A binder for the lipoprotein LppU from Mycobacteroides faced a site built from both strands and loops, where nonpolar side chains lay among polar groups. The chemical problem was to cover the former without stranding the latter away from water and without hydrogen-bonding partners.

Target sequence: MKITGKSKDAALALTDCNAPDTTHRIIQRVATPNECVRDADRRYYRNTAAGEWTACLDIYWNINDCLSVTNEGTHRVACNDSAAPIRIRATKLVLGVANAQMCPVGYPHPVRQYTICTEAQGWQ

Starting minibinder, 73 residues: QYEYKDDKSLLKRIILAIGIPSSVLKSAKLFLLDKDENIYRIEVELKSGKKLAITVQVFKSGFVRILSHEKLN

In silico complex, binder last:
Amino acid sequence: MKITGKSKDAALALTDCNAPDTTHRIIQRVATPNECVRDADRRYYRNTAAGEWTACLDIYWNINDCLSVTNEGTHRVACNDSAAPIRIRATKLVLGVANAQMCPVGYPHPVRQYTICTEAQGWQ
Amino acid sequence: QYEYKDDKSLLKRIILAIGIPSSVLKSAKLFLLDKDENIYRIEVELKSGKKLAITVQVFKSGFVRILSHEKLN
């Protein structure tokens, strides 16, 4: 997993375009995982000699780009890459928490009031 | 580990939400992984012979979040 961007600037900049292989964006830096906003997509915890540190992360979606989300990581993939059995394409950003009428599948963020709608590819 | 669920209505809802076309689906099974978080595993076989497991979280609103997947064959 790659962590990119600076502290508060990276977490707040929706237009921050880092390296092409970037899959997550830091939205907060806190001491412990329970200090992350509840709807953060993921937490990366470190306990070092300098103390505890947690990166609170969102998946970095680009509209019409595909990601493969597995237990072992998140990877950018071509939407037609048949070697990845499930490829999840971000289709739109919806302000507010989506429901089935807006999109049935995606990544809702009920605290921060936005949803990334998705469509799975590769059903053959 | 995980518990088989004979809930055809829920299974059909998950399949519809994640967008598996009925024209390519041969069969599916539903398993409960976490009751408190509403996390399920579906194991699907496609008409092509491809077999997949998909782990999802189901929200009361009807929204489905894909957590992970794996090839079974």
């Amino acid at each position: 997993m790659k962590i990119t961007g600076k502290s508060k600037d990276a977490a707040l900049a929706l237009t921050d375009c880092n390296a092409p292989d970037t899959t997550h964006r830091i939205i907060q830096r806190v001491a412990t995982p329970n200090e992350c906003v509840r709807d953060a997509d993921r937490r990366y915890y470190r306990n070092t000699a300098a103390g505890e540190w947690t990166a609170c992360l969102d998946i970095y979606w680009n509209i019409n780009d595909c990601l493969s989300v597995t237990n072992e990581g998140t990877h950018r993939v071509a939407c037609n890459d048949s070697a990845a059995p499930i490829r999840i394409r971000a289709t739109k950003l919806v302000l507010g928490v989506a429901n089935a009428q807006m999109c049935p599948v995606g990544y809702p963020h009920p605290v921060r009031q936005y949803t990334i709608c998705t469509e799975a590819q590769g059903w053959q | 580990q995980y518990e088989y669920k004979d809930d055809k209505s829920l299974l059909k809802r998950i399949i519809l939400a994640i967008g598996i076309p009925s024209s390519v689906l041969k069969s599916a099974k539903l398993f409960l992984l976490d009751k408190d978080e509403n996390i399920y595993r579906i194991e699907v076989e496609l008409k092509s012979g491809k077999k997949l497991a998909i782990t999802v979280q189901v929200f009361k609103s009807g929204f489905v979040r894909i957590l992970s997947h794996e090839k079974l064959n």

All structures were predicted, and the effect of each substitution was inferred from a model's assessment of the interface rather than measured. Each mutant was made from the running best and compared with it. All substitutions were in the binder.

## Mutant 1

H69->A, in the fourth strand, made predicted binding much stronger. The starting design had no reliable pose, whereas A69 formed a backbone-to-backbone hydrogen bond with target V69 and packed against target I86. A small side chain probably let the backbones approach. This mutant became the running best.

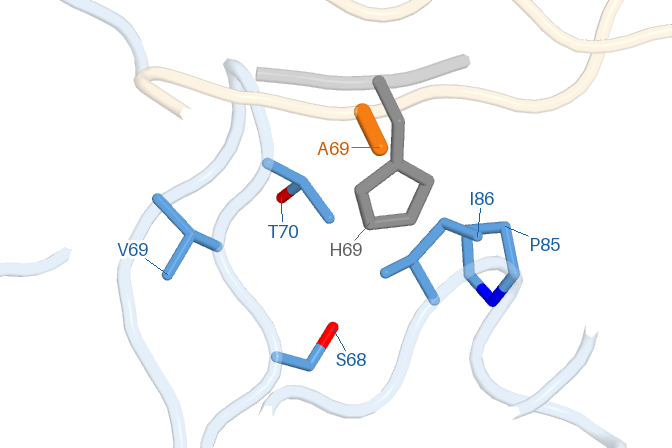
H69->A is shown near target V69, T70 and I86, with the old side chain gray, the new one orange and target residues blue. Dashes in these pictures mark polar contacts in a single prediction; the text counts only contacts that most of the models share.

## Mutant 2

With I20->Y and E70->M together, the binder was predicted to bind more weakly. Loop residue 20 still touched target W123, but methionine lost the glutamate's hydrogen bond to target N71. Binder K50 also lost hydrogen bonds to the backbone of target G122 and Q124. Neither substitution could be blamed alone, and neither was kept.

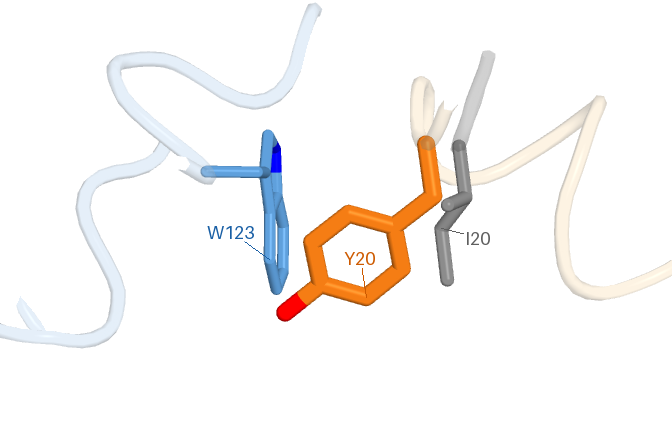
I20->Y is shown beside target W123.

## Mutant 3

I18->V, in the first helix, weakened predicted binding and was dropped. Isoleucine had rested against target W123, while valine only grazed it and target A120. The shorter side chain apparently covered the tryptophan less well.

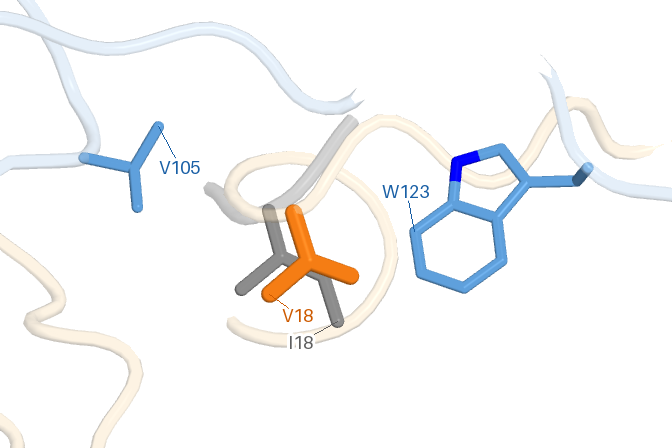
I18->V is shown with target V105 and W123.

## Mutant 4

A69->L left the binder less likely to bind, by the model. Leucine retained the hydrogen bond to target V69 and the contact with target I86, and also reached target W123. The contacts did not explain the decline, though bulk may have strained the fit. Alanine stayed.

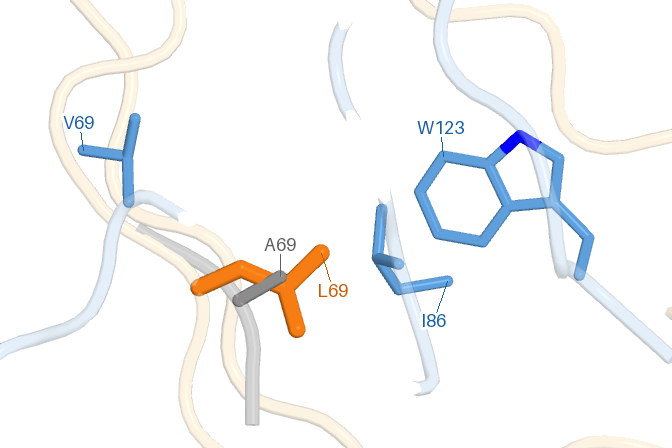
A69->L is shown with target V69, I86 and W123.

## Mutant 5

Combining F63->Y with A69->L made predicted binding much weaker. In the fourth strand, Y63 hydrogen-bonded to the backbone of target A98 and N99 but gave up phenylalanine's contacts with target P104, V105 and G106. This time L69 lost the backbone bond to target V69. The pair fared worse than A69->L alone and was discarded.

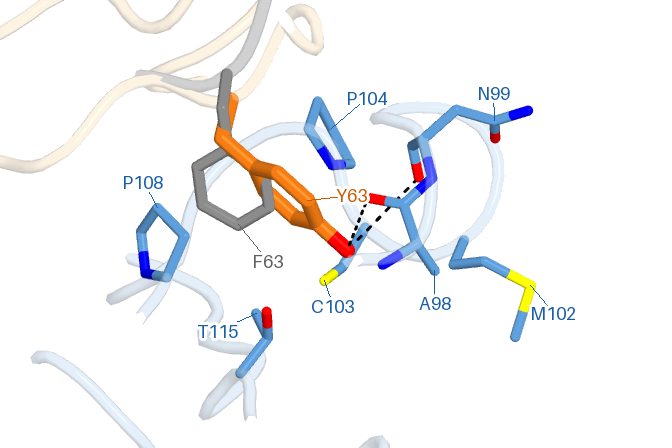
F63->Y is shown among target A98, N99, C103 and P108.

## Mutant 6

The K5->L and L16->K mutant was predicted to bind more tightly and became the running best. Neither loop position 5 nor helix position 16 touched the target consistently, before or after. An indirect effect through the binder's fold was possible, but the contacts offered no explanation and the substitutions could not be separated.

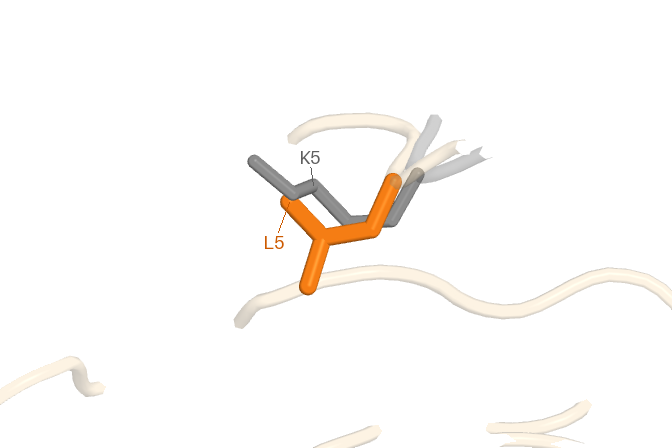
K5->L is shown, with no target residue near enough to draw.

## Mutant 7

V24->L with F63->Y left predicted binding essentially unchanged, and neither was kept. In its loop, L24 added target Q124 to valine's contact with target W123. Y63 again traded target P104, V105 and G106 for contacts that included a hydrogen bond to the backbone of target N99. Tyrosine was thus tolerated here, though opposing effects may have cancelled.

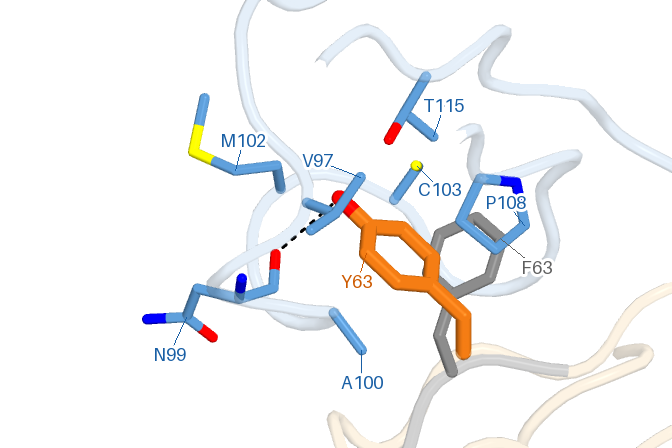
F63->Y is shown among target V97, N99, A100 and P108.

## Mutant 8

R65->L, in the fourth strand, made binding far less likely by the model. Arginine had lain against target Y107 and P108, and with leucine no reliable pose remained. The position appeared to need a long, positively charged side chain, so arginine stayed.

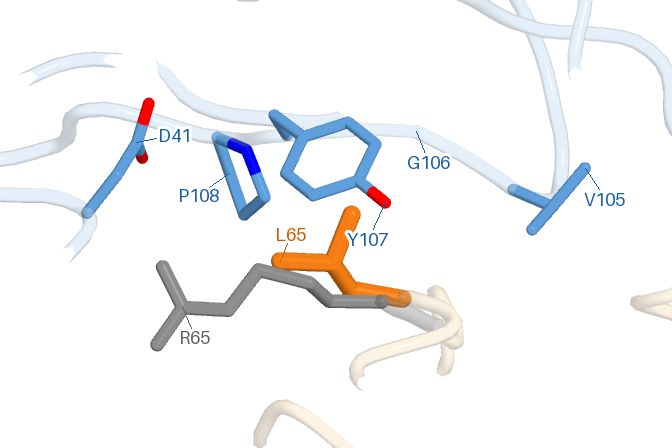
R65->L, overlaid on the earlier design's pose, is shown near target D41, Y107 and P108.

## Mutant 9

Predicted binding was much weaker with I20->L, which was rejected. Leucine still met target W123, but binder L46 lost that tryptophan, binder L52 lost target I86, and binder K50 lost its bond to target G122. Because these side chains are isomers, shape was the likely cause.

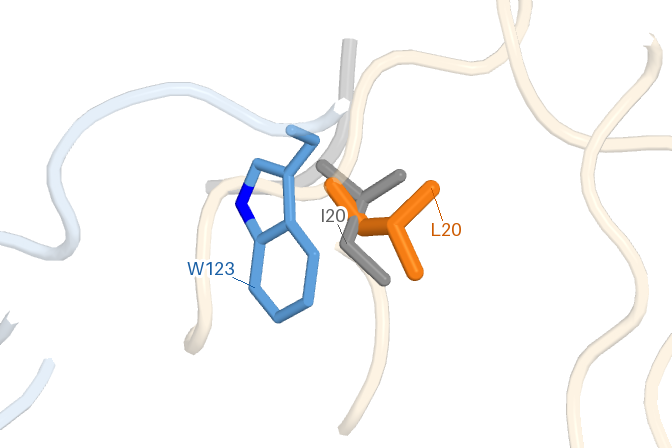
I20->L is shown beside target W123.

## Mutant 10

The double reversion L5->K and A69->H was predicted to bind far more weakly and was dropped. Position 5 remained away from the target. H69 kept alanine's contacts and added hydrogen bonds to the backbone of target V69 and I86, while binder K50 lost target G122 and binder V64 lost target V105. Mutant 1 suggested that histidine contributed, although the two effects were not isolated here.

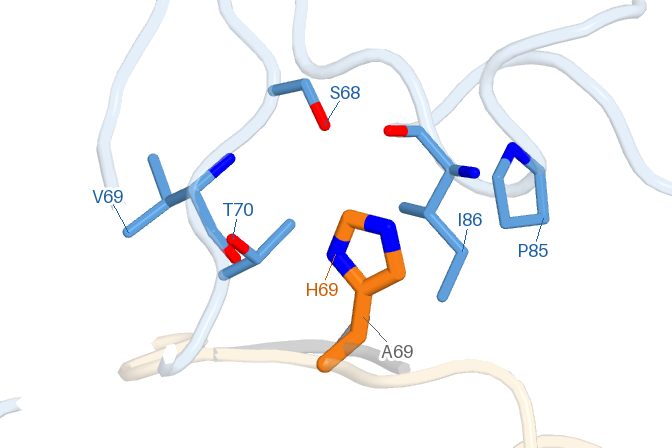
A69->H is shown with target S68, V69 and I86.

## Mutant 11

I66->V, in the fourth strand, gave weaker predicted binding and was not retained. Valine kept the backbone hydrogen bond to target Y107 and the packing with target I88, but no longer reached target V105. Isoleucine's extra carbon seemed necessary to span both nonpolar residues.

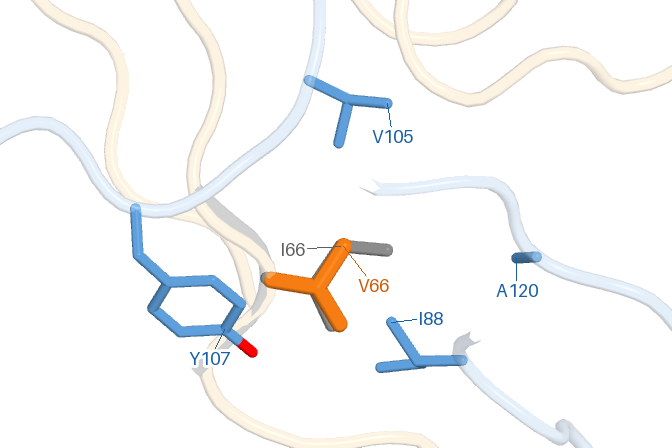
I66->V is shown with target I88, V105 and Y107.

## Mutant 12

R65->K made the binder more likely to bind, by the model. Lysine preserved the packing against target Y107 and P108 and added a salt bridge with target D41. It probably placed its positive charge better than arginine had, and this mutant became the running best.

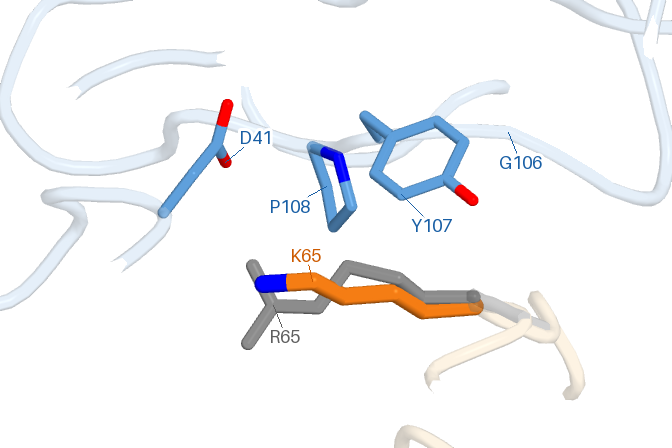
R65->K is shown with target D41, Y107 and P108.

## Mutant 13

With I66->M, predicted binding was far weaker, so isoleucine stayed. Like valine, methionine kept target I88 and Y107 but missed target V105. Binder V24 also lost target W123, and binder L52 lost target I86. Length alone apparently could not replace isoleucine's branched shape.

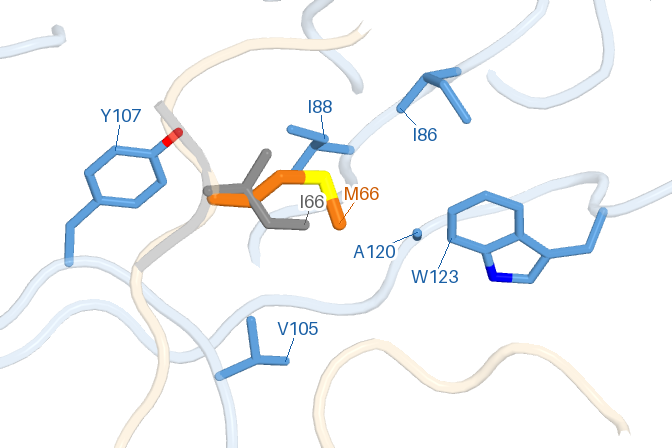
I66->M is shown with target I88, V105 and Y107.

## Mutant 14

The L46->Y mutant, altered in the second strand, was predicted to bind much more weakly and was discarded. Tyrosine kept leucine's contacts with target W123 and Q124 and added a hydrogen bond to the backbone of W123. However, binder P21 and V24 lost the tryptophan, suggesting that the ring disturbed the surrounding cluster.

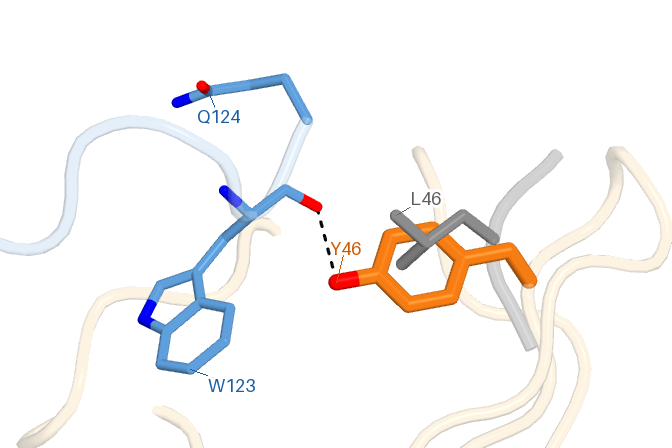
L46->Y is shown with target W123 and Q124.

## Mutant 15

I20->N sharply weakened predicted binding and was not kept. Asparagine still touched target W123 and binder I18 gained a backbone hydrogen bond to it, but binder P21 and V24 lost contact with it. Taken with the leucine result, this suggested that both isoleucine's shape and its nonpolar character supported the loop.

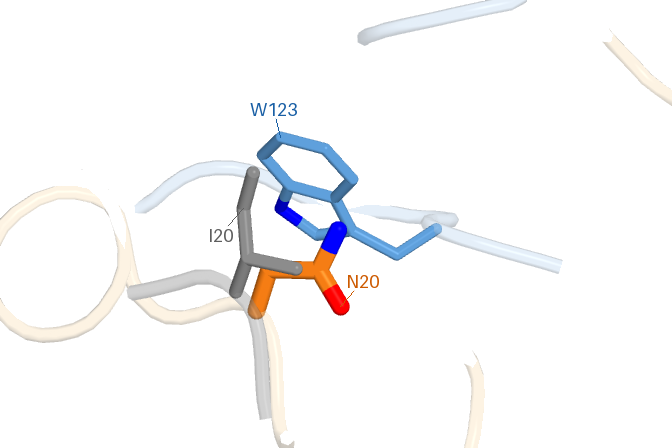
I20->N is shown beside target W123.

## Mutant 16

A17->K, in the first helix, made no clear difference to predicted binding. Alanine had only brushed target P104 and V105, whereas lysine packed against P104. The position seemed peripheral enough to accept a long, charged side chain, but alanine stayed.

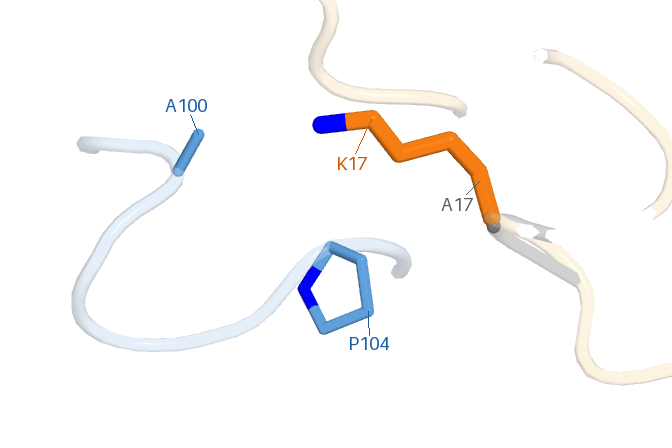
A17->K is shown with target A100 and P104.

## Mutant 17

Predicted binding was stronger with F63->I, which became the running best. Isoleucine kept target C103, V105, G106 and P108, lost P104 and T115, and gained A98 and N99. Binder S61 gained a backbone-to-backbone hydrogen bond with target A100, binder F59 reached target P110, and the backbone of binder I18 bonded to target W123. The smaller side chain may have let neighboring segments settle closer.

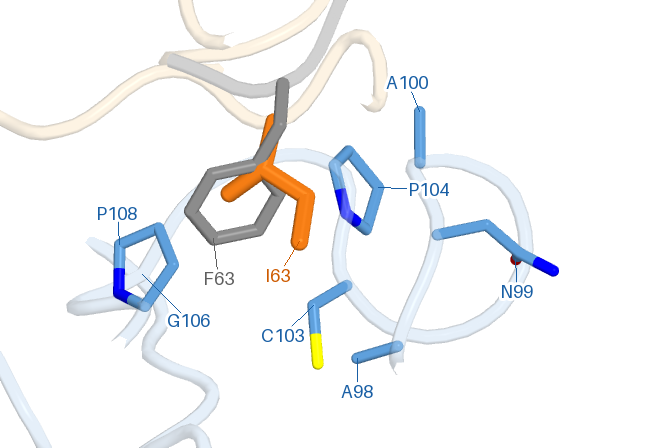
F63->I is shown among target A98, N99, C103 and P108.

## Mutant 18

G62->V, in the fourth strand, lowered the modelled likelihood of binding and was rejected. Both residues made only marginal contact with target A100 and P104, but the newly gained contacts of binder I18 and F59 disappeared. Glycine may have allowed a backbone shape that valine disfavored.

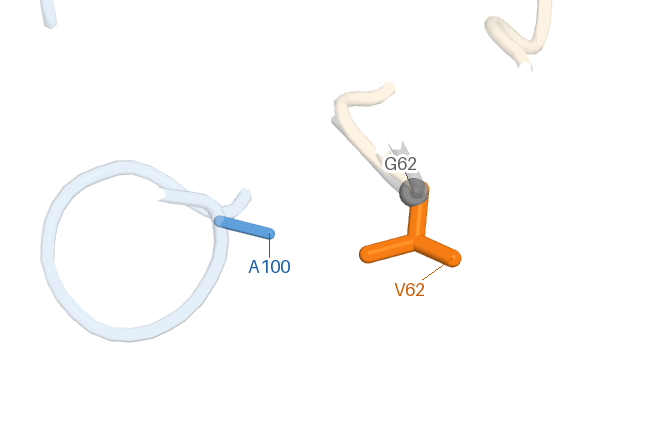
G62->V is shown beside target A100.

## Mutant 19

S68->Q left predicted binding about the same, and serine stayed. This fourth-strand residue still touched target T70, but its hydrogen bond to target N71 gave way to simple packing. That bond was apparently replaceable.

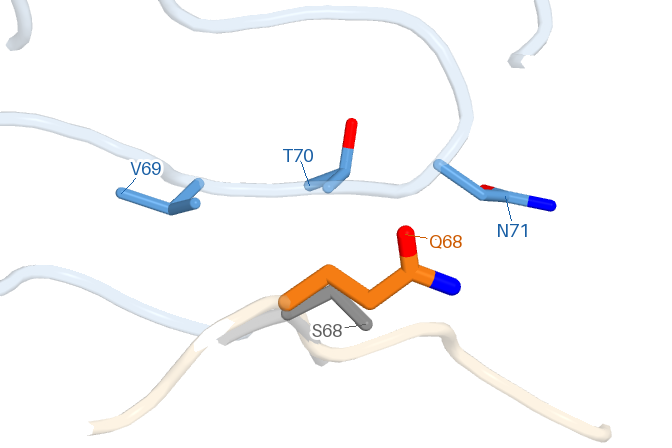
S68->Q is shown with target V69, T70 and N71.

## The final design

The best design was mutant 17, carrying K5->L, L16->K, F63->I, R65->K and H69->A. It had a confidently modelled interface and was predicted to bind much more tightly than the start.

Final sequence: QYEYLDDKSLLKRIIKAIGIPSSVLKSAKLFLLDKDENIYRIEVELKSGKKLAITVQVFKSGIVKILSAEKLN

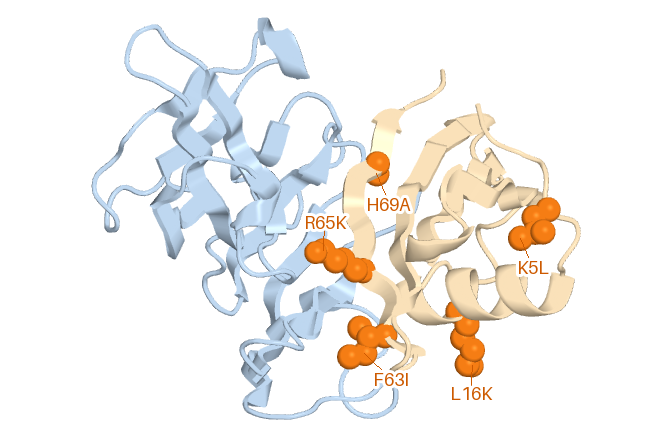
The final complex is shown with the target pale blue, the binder pale orange and side chains that differ from the start as orange spheres.

## What the target favored

The predictions favored a binder strand that made backbone hydrogen bonds from V64, I66 and A69 to target P104, G106, Y107 and V69. Along it, they preferred isoleucine at 63 against target C103 and P108, lysine at 65 beside target D41, isoleucine at 66 spanning target I88 and V105, and a small alanine at 69 against target I86. Around target W123, they favored a nonpolar cluster including binder I18, I20, P21, V24 and L46, with binder K50 bonding to the nearby backbone. Binder positions 17 and 68 were more tolerant.

The predictions argued against bulk at binder positions 46 and 69, leucine in place of the charge at 65, valine in place of G62, and even conservative replacements for isoleucine at 18, 20 and 66. An added hydrogen bond did not compensate when the surrounding packing was lost.